Q: An exposed tyrosine sits amid lysines and arginines on the target, an ArnR1-like winged helix-turn-helix domain-containing protein. How does the starting minibinder meet it?

The target sequence is MKTINHLLYGTHPKTNKIKDRTMRIVKFLKENGGKLDANELEEKIGVSRIERPSMFYKPLAALKEWDLVQSHKKVEFDANGKRRFKTTYELTTEMFFHHIQKTLLEKCKTELEMI

The starting binder is DEARLEALVRRLVRRAARPGDSINEATEAVLDLAAREAEDADIFATPEGVERFIRIVRRLARRYLRLARRERQ

Predicted complex (target, then binder):
Amino acid sequence: MKTINHLLYGTHPKTNKIKDRTMRIVKFLKENGGKLDANELEEKIGVSRIERPSMFYKPLAALKEWDLVQSHKKVEFDANGKRRFKTTYELTTEMFFHHIQKTLLEKCKTELEMI
Amino acid sequence: DEARLEALVRRLVRRAARPGDSINEATEAVLDLAAREAEDADIFATPEGVERFIRIVRRLARRYLRLARRERQ
Repeated sequence: MKTINHLLYGTHPKTNKIKDRTMRIVKFLKENGGKLDANELEEKIGVSRIERPSMFYKPLAALKEWDLVQSHKKVEFDANGKRRFKTTYELTTEMFFHHIQKTLLEKCKTELEMI
Repeated sequence: DEARLEALVRRLVRRAARPGDSINEATEAVLDLAAREAEDADIFATPEGVERFIRIVRRLARRYLRLARRERQ
């Protein structure tokens, strides 16, 4: 899974741990029908988003930036019947492919025109 | 809608950020944490609800950015 990680983070060795965690997130989403809420994902990753928040949010932000993952707010009811929001994450591989096709191609064309 | 909410949170995160901070990381964190902390899903039903949400976002943004800087050190 080198190519996706190189798009997200580049090739520096310092990013190897986040690269691995990022691919684990993608794998967990894929294994679970393409969707997990933030609590389920936190449990599967094994990292508290309260105690180690950057380990949880940095890879998700990178995945969102590239349109490989989308986040959504979903309404749920707590034990008292009150409406609460929860975050769900969705694997959006077709949006990722579209992002690559359109954005990279357009950028390359623009850069070549500016030479 | 969700795009306007994210834009608001991103703006508030950017105001609290320092050079070297990741705006995208902090925006995602605050979106998730603020949504969980809001006690009523109709936060935009009243001006008071919106003001309360903005206070939550500001507090979470400052806290998150401080923790993220410490984690990098």

A: The binder lays helix 2 across that residue, the target's Tyr57, while its acidic side chains pair with the target's Arg49, Lys64 and Arg83. The loop after helix 2 lies against a target strand bearing Phe85. All structures and binding outcomes here are predictions, with no affinity measurements behind them. Each variant is compared with the reference, the best binder so far.

Q: What does D32V do in helix 2?

A: It is predicted to bind far worse. The binder's Asp32 forms a salt bridge with the target's Arg49 and hydrogen bonds to its Tyr57 and Thr87. Valine can do neither, which probably explains why the variant has no reliable docked arrangement.

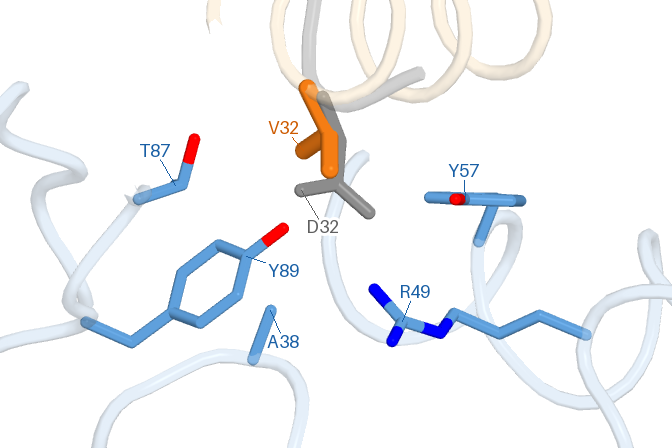
D32V near target Arg49, Tyr57 and Thr87, with the old side chain gray, the new one orange and target residues blue. Only one of the repeated predictions is pictured each time, with dashes for its possible hydrogen bonds; a bond that most other predictions lack is treated as absent in the text.

Q: And A29V, a turn earlier?

A: This variant is predicted to bind worse. Valine rests on the target's Tyr57 as alanine does, but the binder shifts, and helix 1 loses its links to target His72, Lys73 and Lys64 while meeting Val75 and Phe85. There seems to be little spare room over the tyrosine.

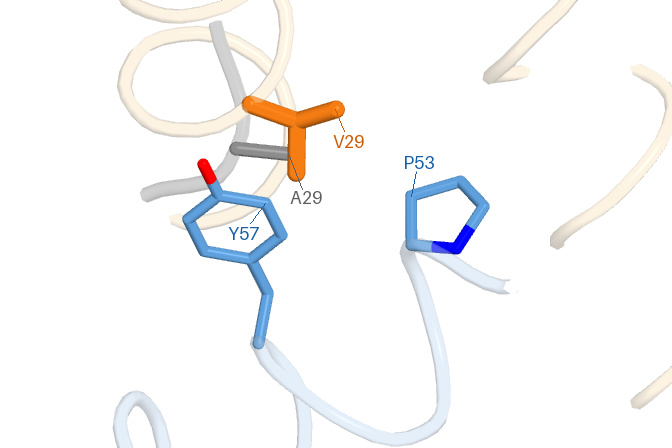
A29V beside target Pro53 and Tyr57.

Q: How about E71F in helix 3?

A: Predicted binding is about the same. The glutamate hydrogen bonds to the backbone of the target's Ser54, whereas phenylalanine finds no lasting contact. That bond appears dispensable, and the starting design remains the reference.

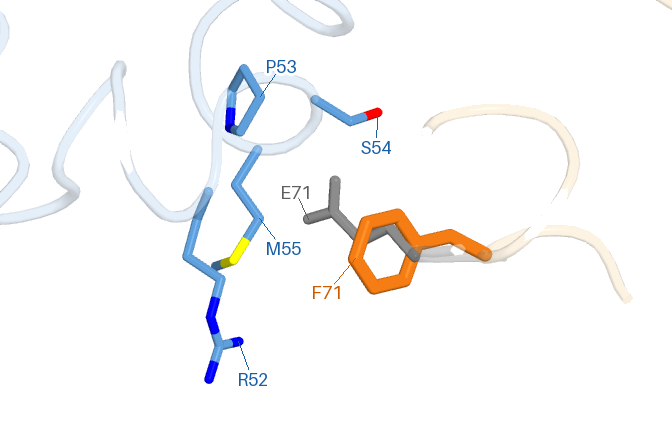
E71F with target Arg52, Pro53, Ser54 and Met55.

Q: What comes of A41P, in the loop after helix 2?

A: It is predicted to bind better and becomes the reference. Alanine touches the target's Arg83 and Phe85; proline keeps both and adds Val75 and Arg84. Its ring offers the strands more nonpolar surface and may also steady the loop by restricting the backbone.

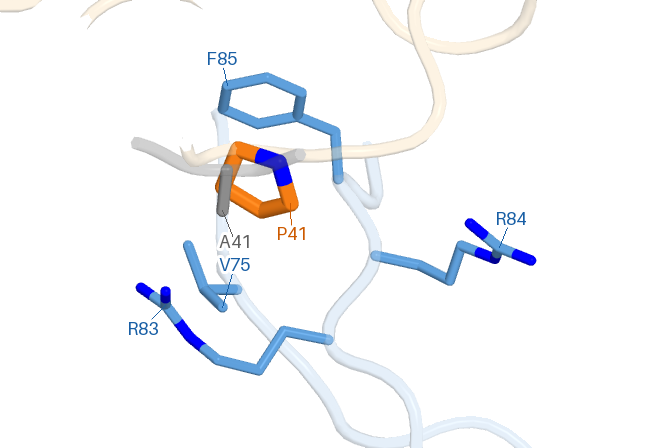
A41P among target Val75, Arg83, Arg84 and Phe85.

Q: What about E25R/Y64R, in helices 2 and 3?

A: The pair is predicted to bind far worse, with no dependable placement. In the reference, binder Glu25 hydrogen bonds to target Ser54 and lies against Lys58, while binder Tyr64 rests on target Pro53. Two arginines may be repelled by this basic surface, though neither can be blamed individually.

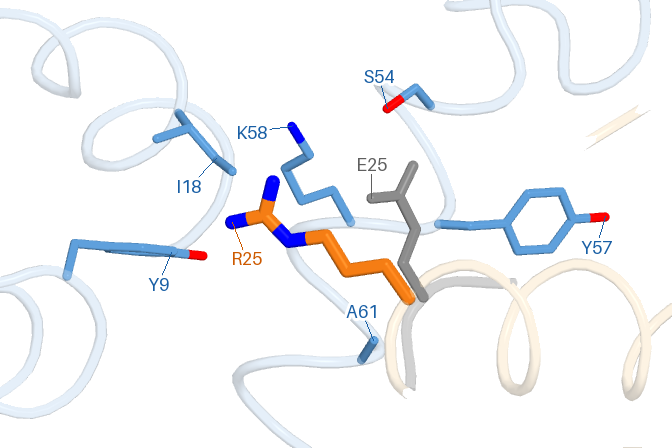
E25R near target Ser54, Tyr57 and Lys58, with the variant laid onto the earlier design's pose.

Q: How does A35K fare, late in helix 2?

A: It is predicted to bind far worse. The alanine nestles against the target's Lys73 and Phe85, and with lysine no convincing complex emerges. Placing a positive charge beside that target lysine is a plausible cause.

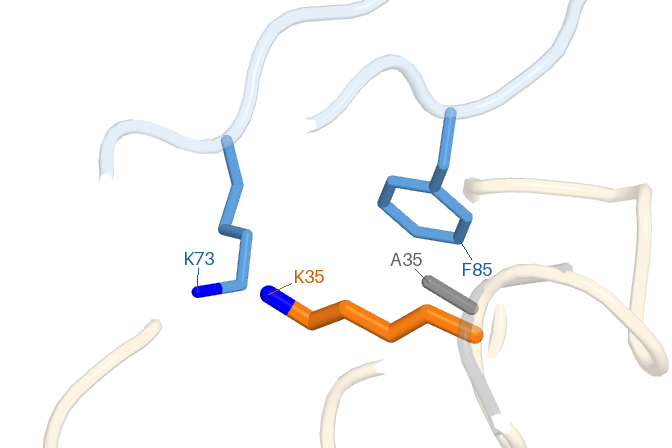
A35K beside target Lys73 and Phe85.

Q: And S22D/L67R, in the loop before helix 2 and in helix 3?

A: Together they are predicted to bind better, and both carry forward. The binder's Ser22 has no stable partner, but aspartate forms a salt bridge with target Lys58, as binder Glu25 now does too. Where the leucine only grazes target Pro53, arginine lies against it and hydrogen bonds to the backbone of target Ile50 and Glu51. Either mutation, or both, could supply the gain.

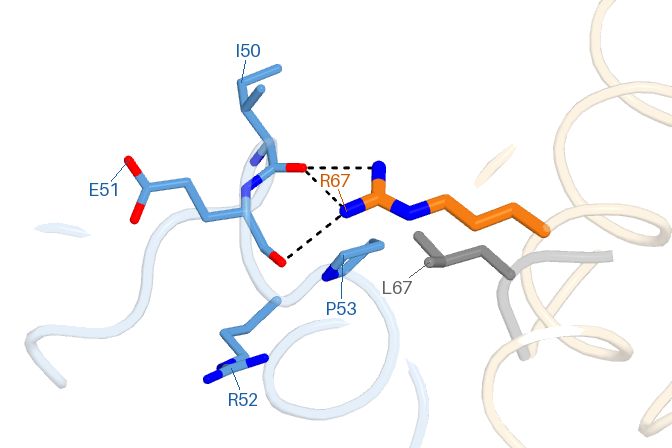
L67R with target Ile50, Glu51, Arg52 and Pro53.

Q: What happens with D32A/L33I in helix 2?

A: This variant is predicted to bind far worse and cannot be placed reliably. The binder's Leu33 only brushes target Tyr57, whereas alanine at 32 removes the polar network with target Arg49, Tyr57 and Thr87. Given D32V, losing the aspartate is the likelier cause, although isoleucine may contribute.

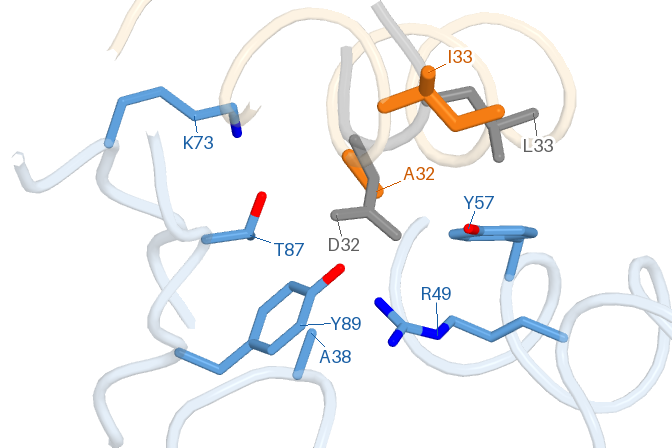
D32A/L33I near target Arg49, Tyr57 and Thr87, with the variant laid onto the earlier design's pose.

Q: What does A35L do?

A: It is predicted to bind about as well, so the reference keeps alanine. Leucine touches the same target residues, Lys73 and Phe85. Since a larger side chain fits, the trouble with lysine here looks more like charge than size.

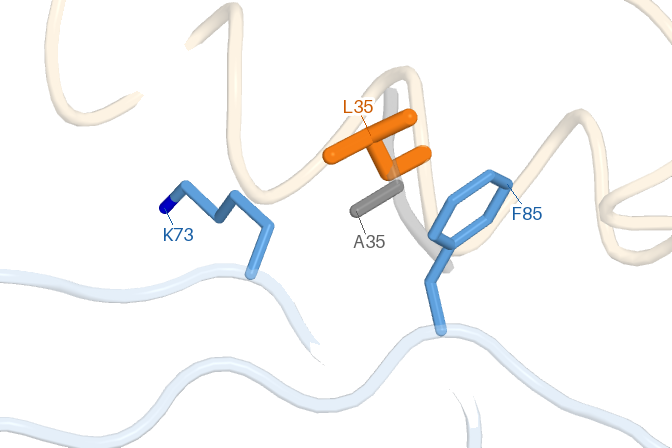
A35L beside target Lys73 and Phe85.

Q: And A29K?

A: With lysine there, the design is predicted to bind far worse. The side chain still meets target Tyr57 and reaches Pro53, but the binder's loop loses contacts with target Arg84 and Phe85. As with valine, extra bulk may disturb how the binder sits, and positive charge could add to the cost.

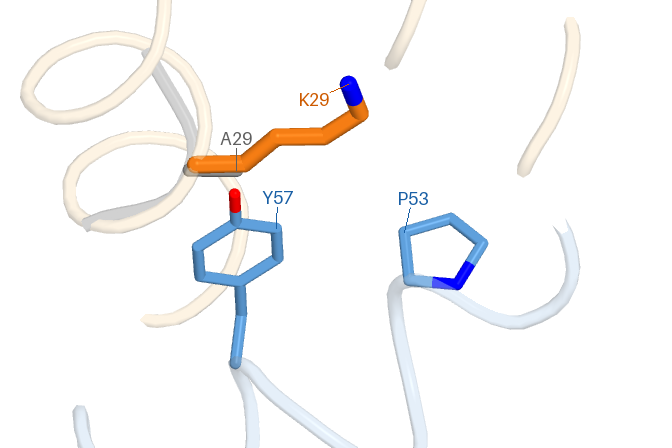
A29K beside target Pro53 and Tyr57.

Q: What is the effect of P41I in the loop?

A: It is predicted to bind worse. Proline's packing against target Val75, Arg83, Arg84 and Phe85 gives way to a hydrogen bond from the isoleucine's backbone to that Arg83. This suggests that proline's shape matters more than hydrophobicity alone.

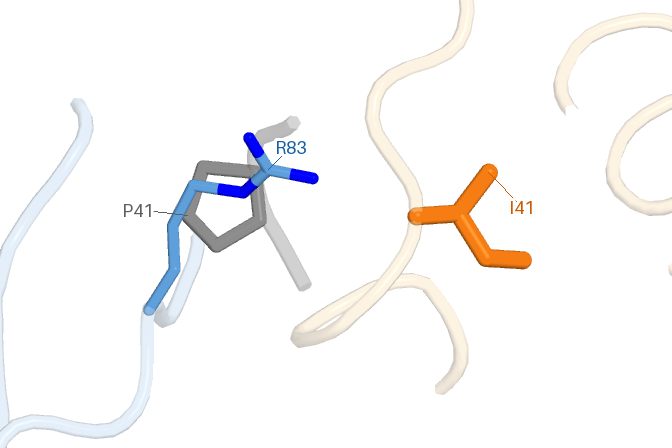
P41I near target Arg83, with the old binder laid onto the new pose.

Q: How about E25D in helix 2?

A: The aspartate variant is predicted to bind worse. It keeps the salt bridge to target Lys58 but loses glutamate's hydrogen bond to target Ser54 and its packing against Ser54 and Tyr57. The charge is unchanged, so reach seems to matter.

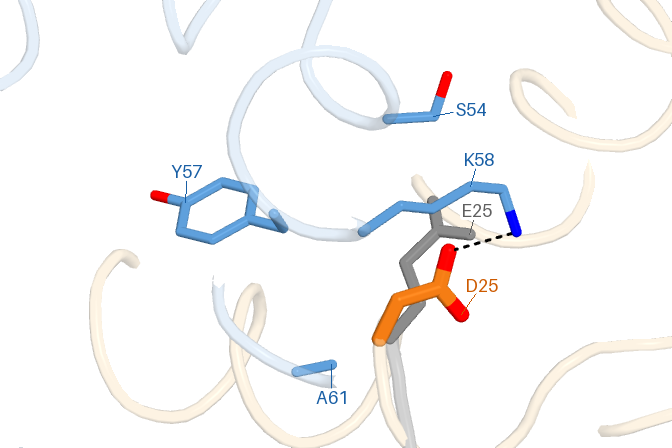
E25D with target Ser54, Tyr57 and Lys58.

Q: And E25F/E28K, along the same helix?

A: That combination is predicted to bind far worse, leaving no trustworthy pose. In the reference, binder Glu25 pairs with target Lys58, and binder Glu28 pairs with target Lys64 and hydrogen bonds to Tyr89. Removing one charge and reversing the other probably spoils the match to both lysines, though their effects cannot be separated.

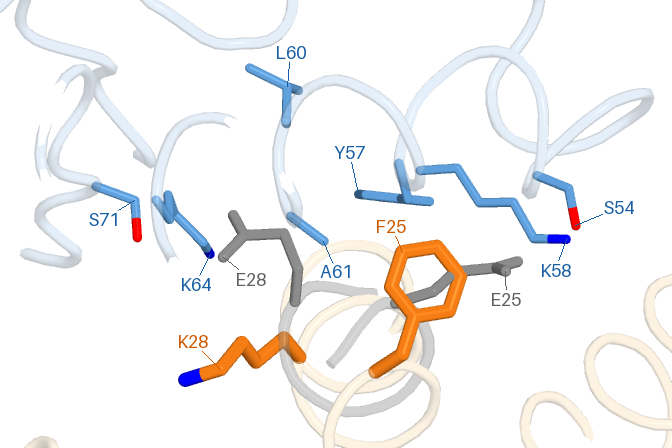
E25F/E28K near target Ser54, Tyr57, Lys58 and Lys64.

Q: What follows from L33A/Y64G, in helices 2 and 3?

A: It is predicted to bind far worse. The leucine's faint touch on target Tyr57 and the tyrosine's packing on target Pro53 both vanish, and neither replacement holds a contact. Glycine may also destabilize helix 3, and trimming two large residues could loosen the binder's own fold.

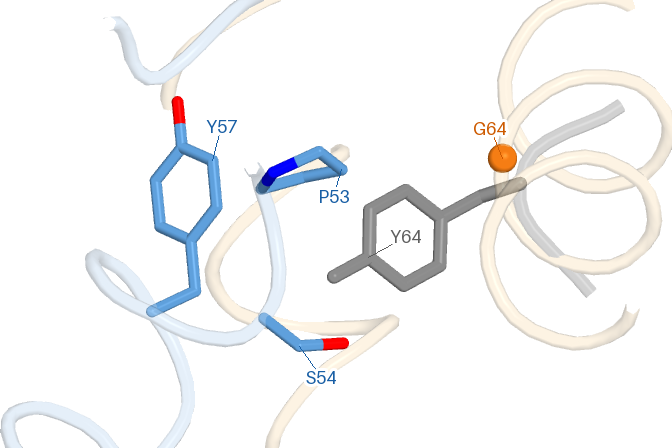
Y64G with target Pro53, Ser54 and Tyr57.

Q: What about E2Y, at the start of helix 1?

A: This mutant is predicted to bind far worse. Glutamate hydrogen bonds to target His72 and the backbone of Lys73; tyrosine instead lies against target Lys73, Lys74 and Phe85. The binder's Pro41 also loses target Arg84, and its Phe44 loses target Phe85. The new packing apparently cannot repay those losses.

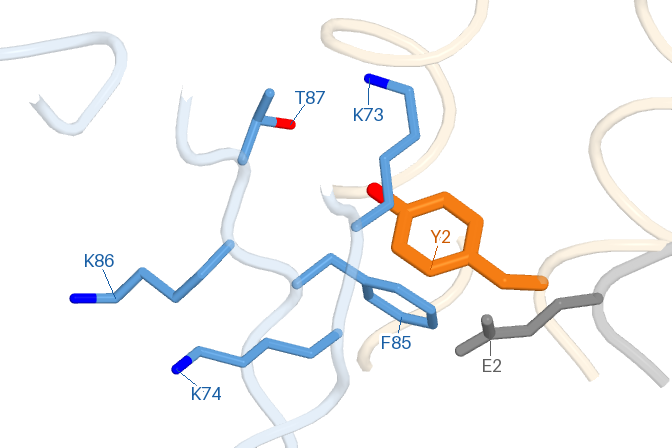
E2Y near target Lys73, Lys74 and Phe85, with the old binder laid onto the new pose.

Q: And E2R/E6D, both in helix 1?

A: They are predicted to bind worse. Arginine keeps the hydrogen bond to target His72 but loses the one to the Lys73 backbone. Aspartate preserves the salt bridge to target Lys64, although binder Glu28 stops packing against that lysine. The lost bond or added positive charge may be responsible, but neither mutation is isolated.

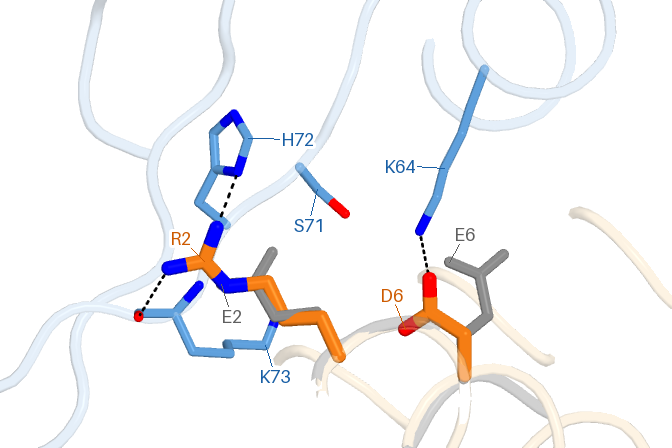
E2R/E6D with target Lys64, His72 and Lys73.

Q: What does A38V do in the binder's loop after helix 2?

A: It is predicted to bind better and becomes the reference. Alanine scarcely reaches target Phe85, while valine packs against it. Covering that aromatic residue seems to outweigh the contacts lost between binder Ala35 and the same phenylalanine, and between binder Glu39 and target Arg84.

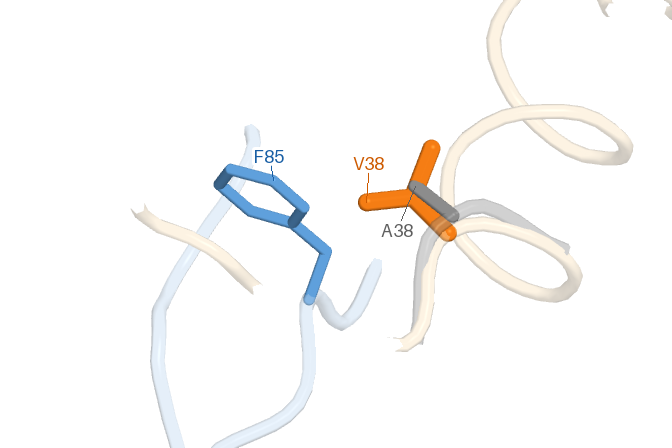
A38V beside target Phe85.

Q: And V38Y at that position?

A: The tyrosine variant is predicted to bind worse. Despite its size, it only skims target Phe85, and binder Pro41 and Phe44 lose some of their packing on the strands. A compact branched side chain appears to fit this space better than a large ring.

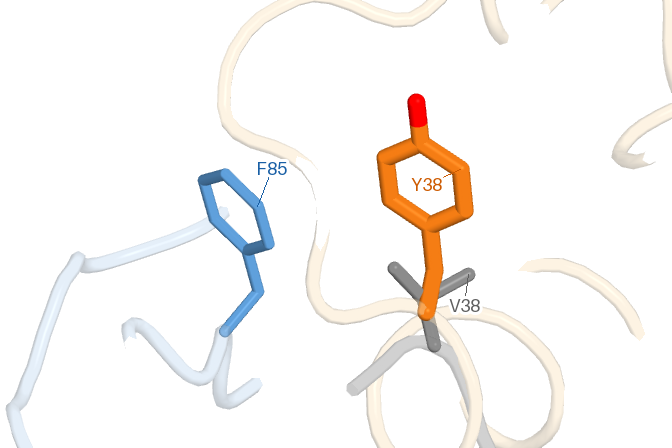
V38Y beside target Phe85.

Q: How does L33F fare in helix 2?

A: Predicted binding is essentially unchanged, so leucine stays. Phenylalanine settles against target Tyr57, which leucine hardly reaches. The contacts do not explain why this brings no benefit.

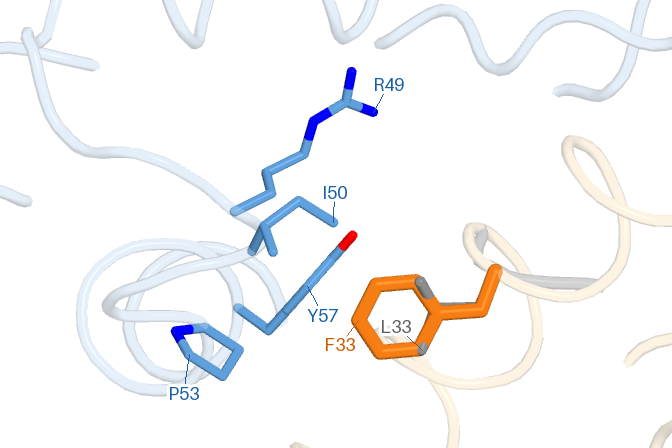
L33F with target Arg49, Ile50, Pro53 and Tyr57.

Q: Which design is best overall?

A: The one carrying S22D/A38V/A41P/L67R, which is predicted to bind far better than the start, with a confidently modelled interface.

Its sequence is DEARLEALVRRLVRRAARPGDDINEATEAVLDLAAREVEDPDIFATPEGVERFIRIVRRLARRYLRRARRERQ

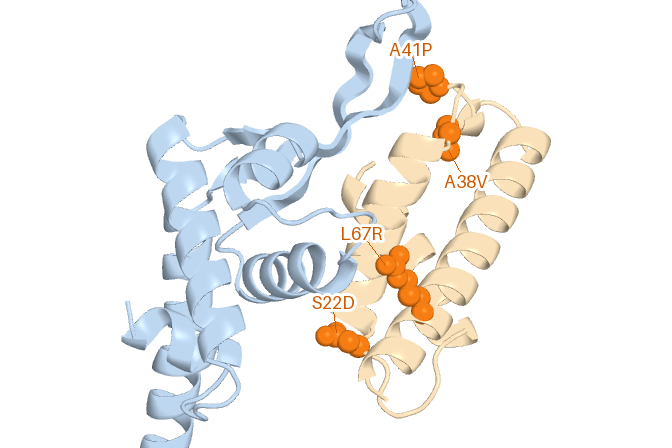
The final complex, with the target pale blue, the binder pale orange and the side chains of S22D/A38V/A41P/L67R as orange spheres.

Q: So what does this target want from a binder?

A: The predictions favor an acidic face on helix 2. The binder's Asp32 links target Arg49, Tyr57 and Thr87, while its Glu25 and Glu28 meet target Lys58 and Lys64, with glutamate's length preferred at 25. They also favor a small alanine at binder position 29, over the target's tyrosine, and glutamate at 2, bonding to the target's strand.

In the binder's loop, valine at 38 and proline at 41 provide compact nonpolar cover for target Phe85. Binder Asp22 and Arg67 are favored as a pair, reaching target Lys58 and the backbone of its Ile50 and Glu51, while binder Tyr64 stays on target Pro53.

The predictions argue against removing the central acids, putting lysine at binder position 29 or 35, placing tyrosine at 2 or 38, or stripping the side chains from 33 and 64 together.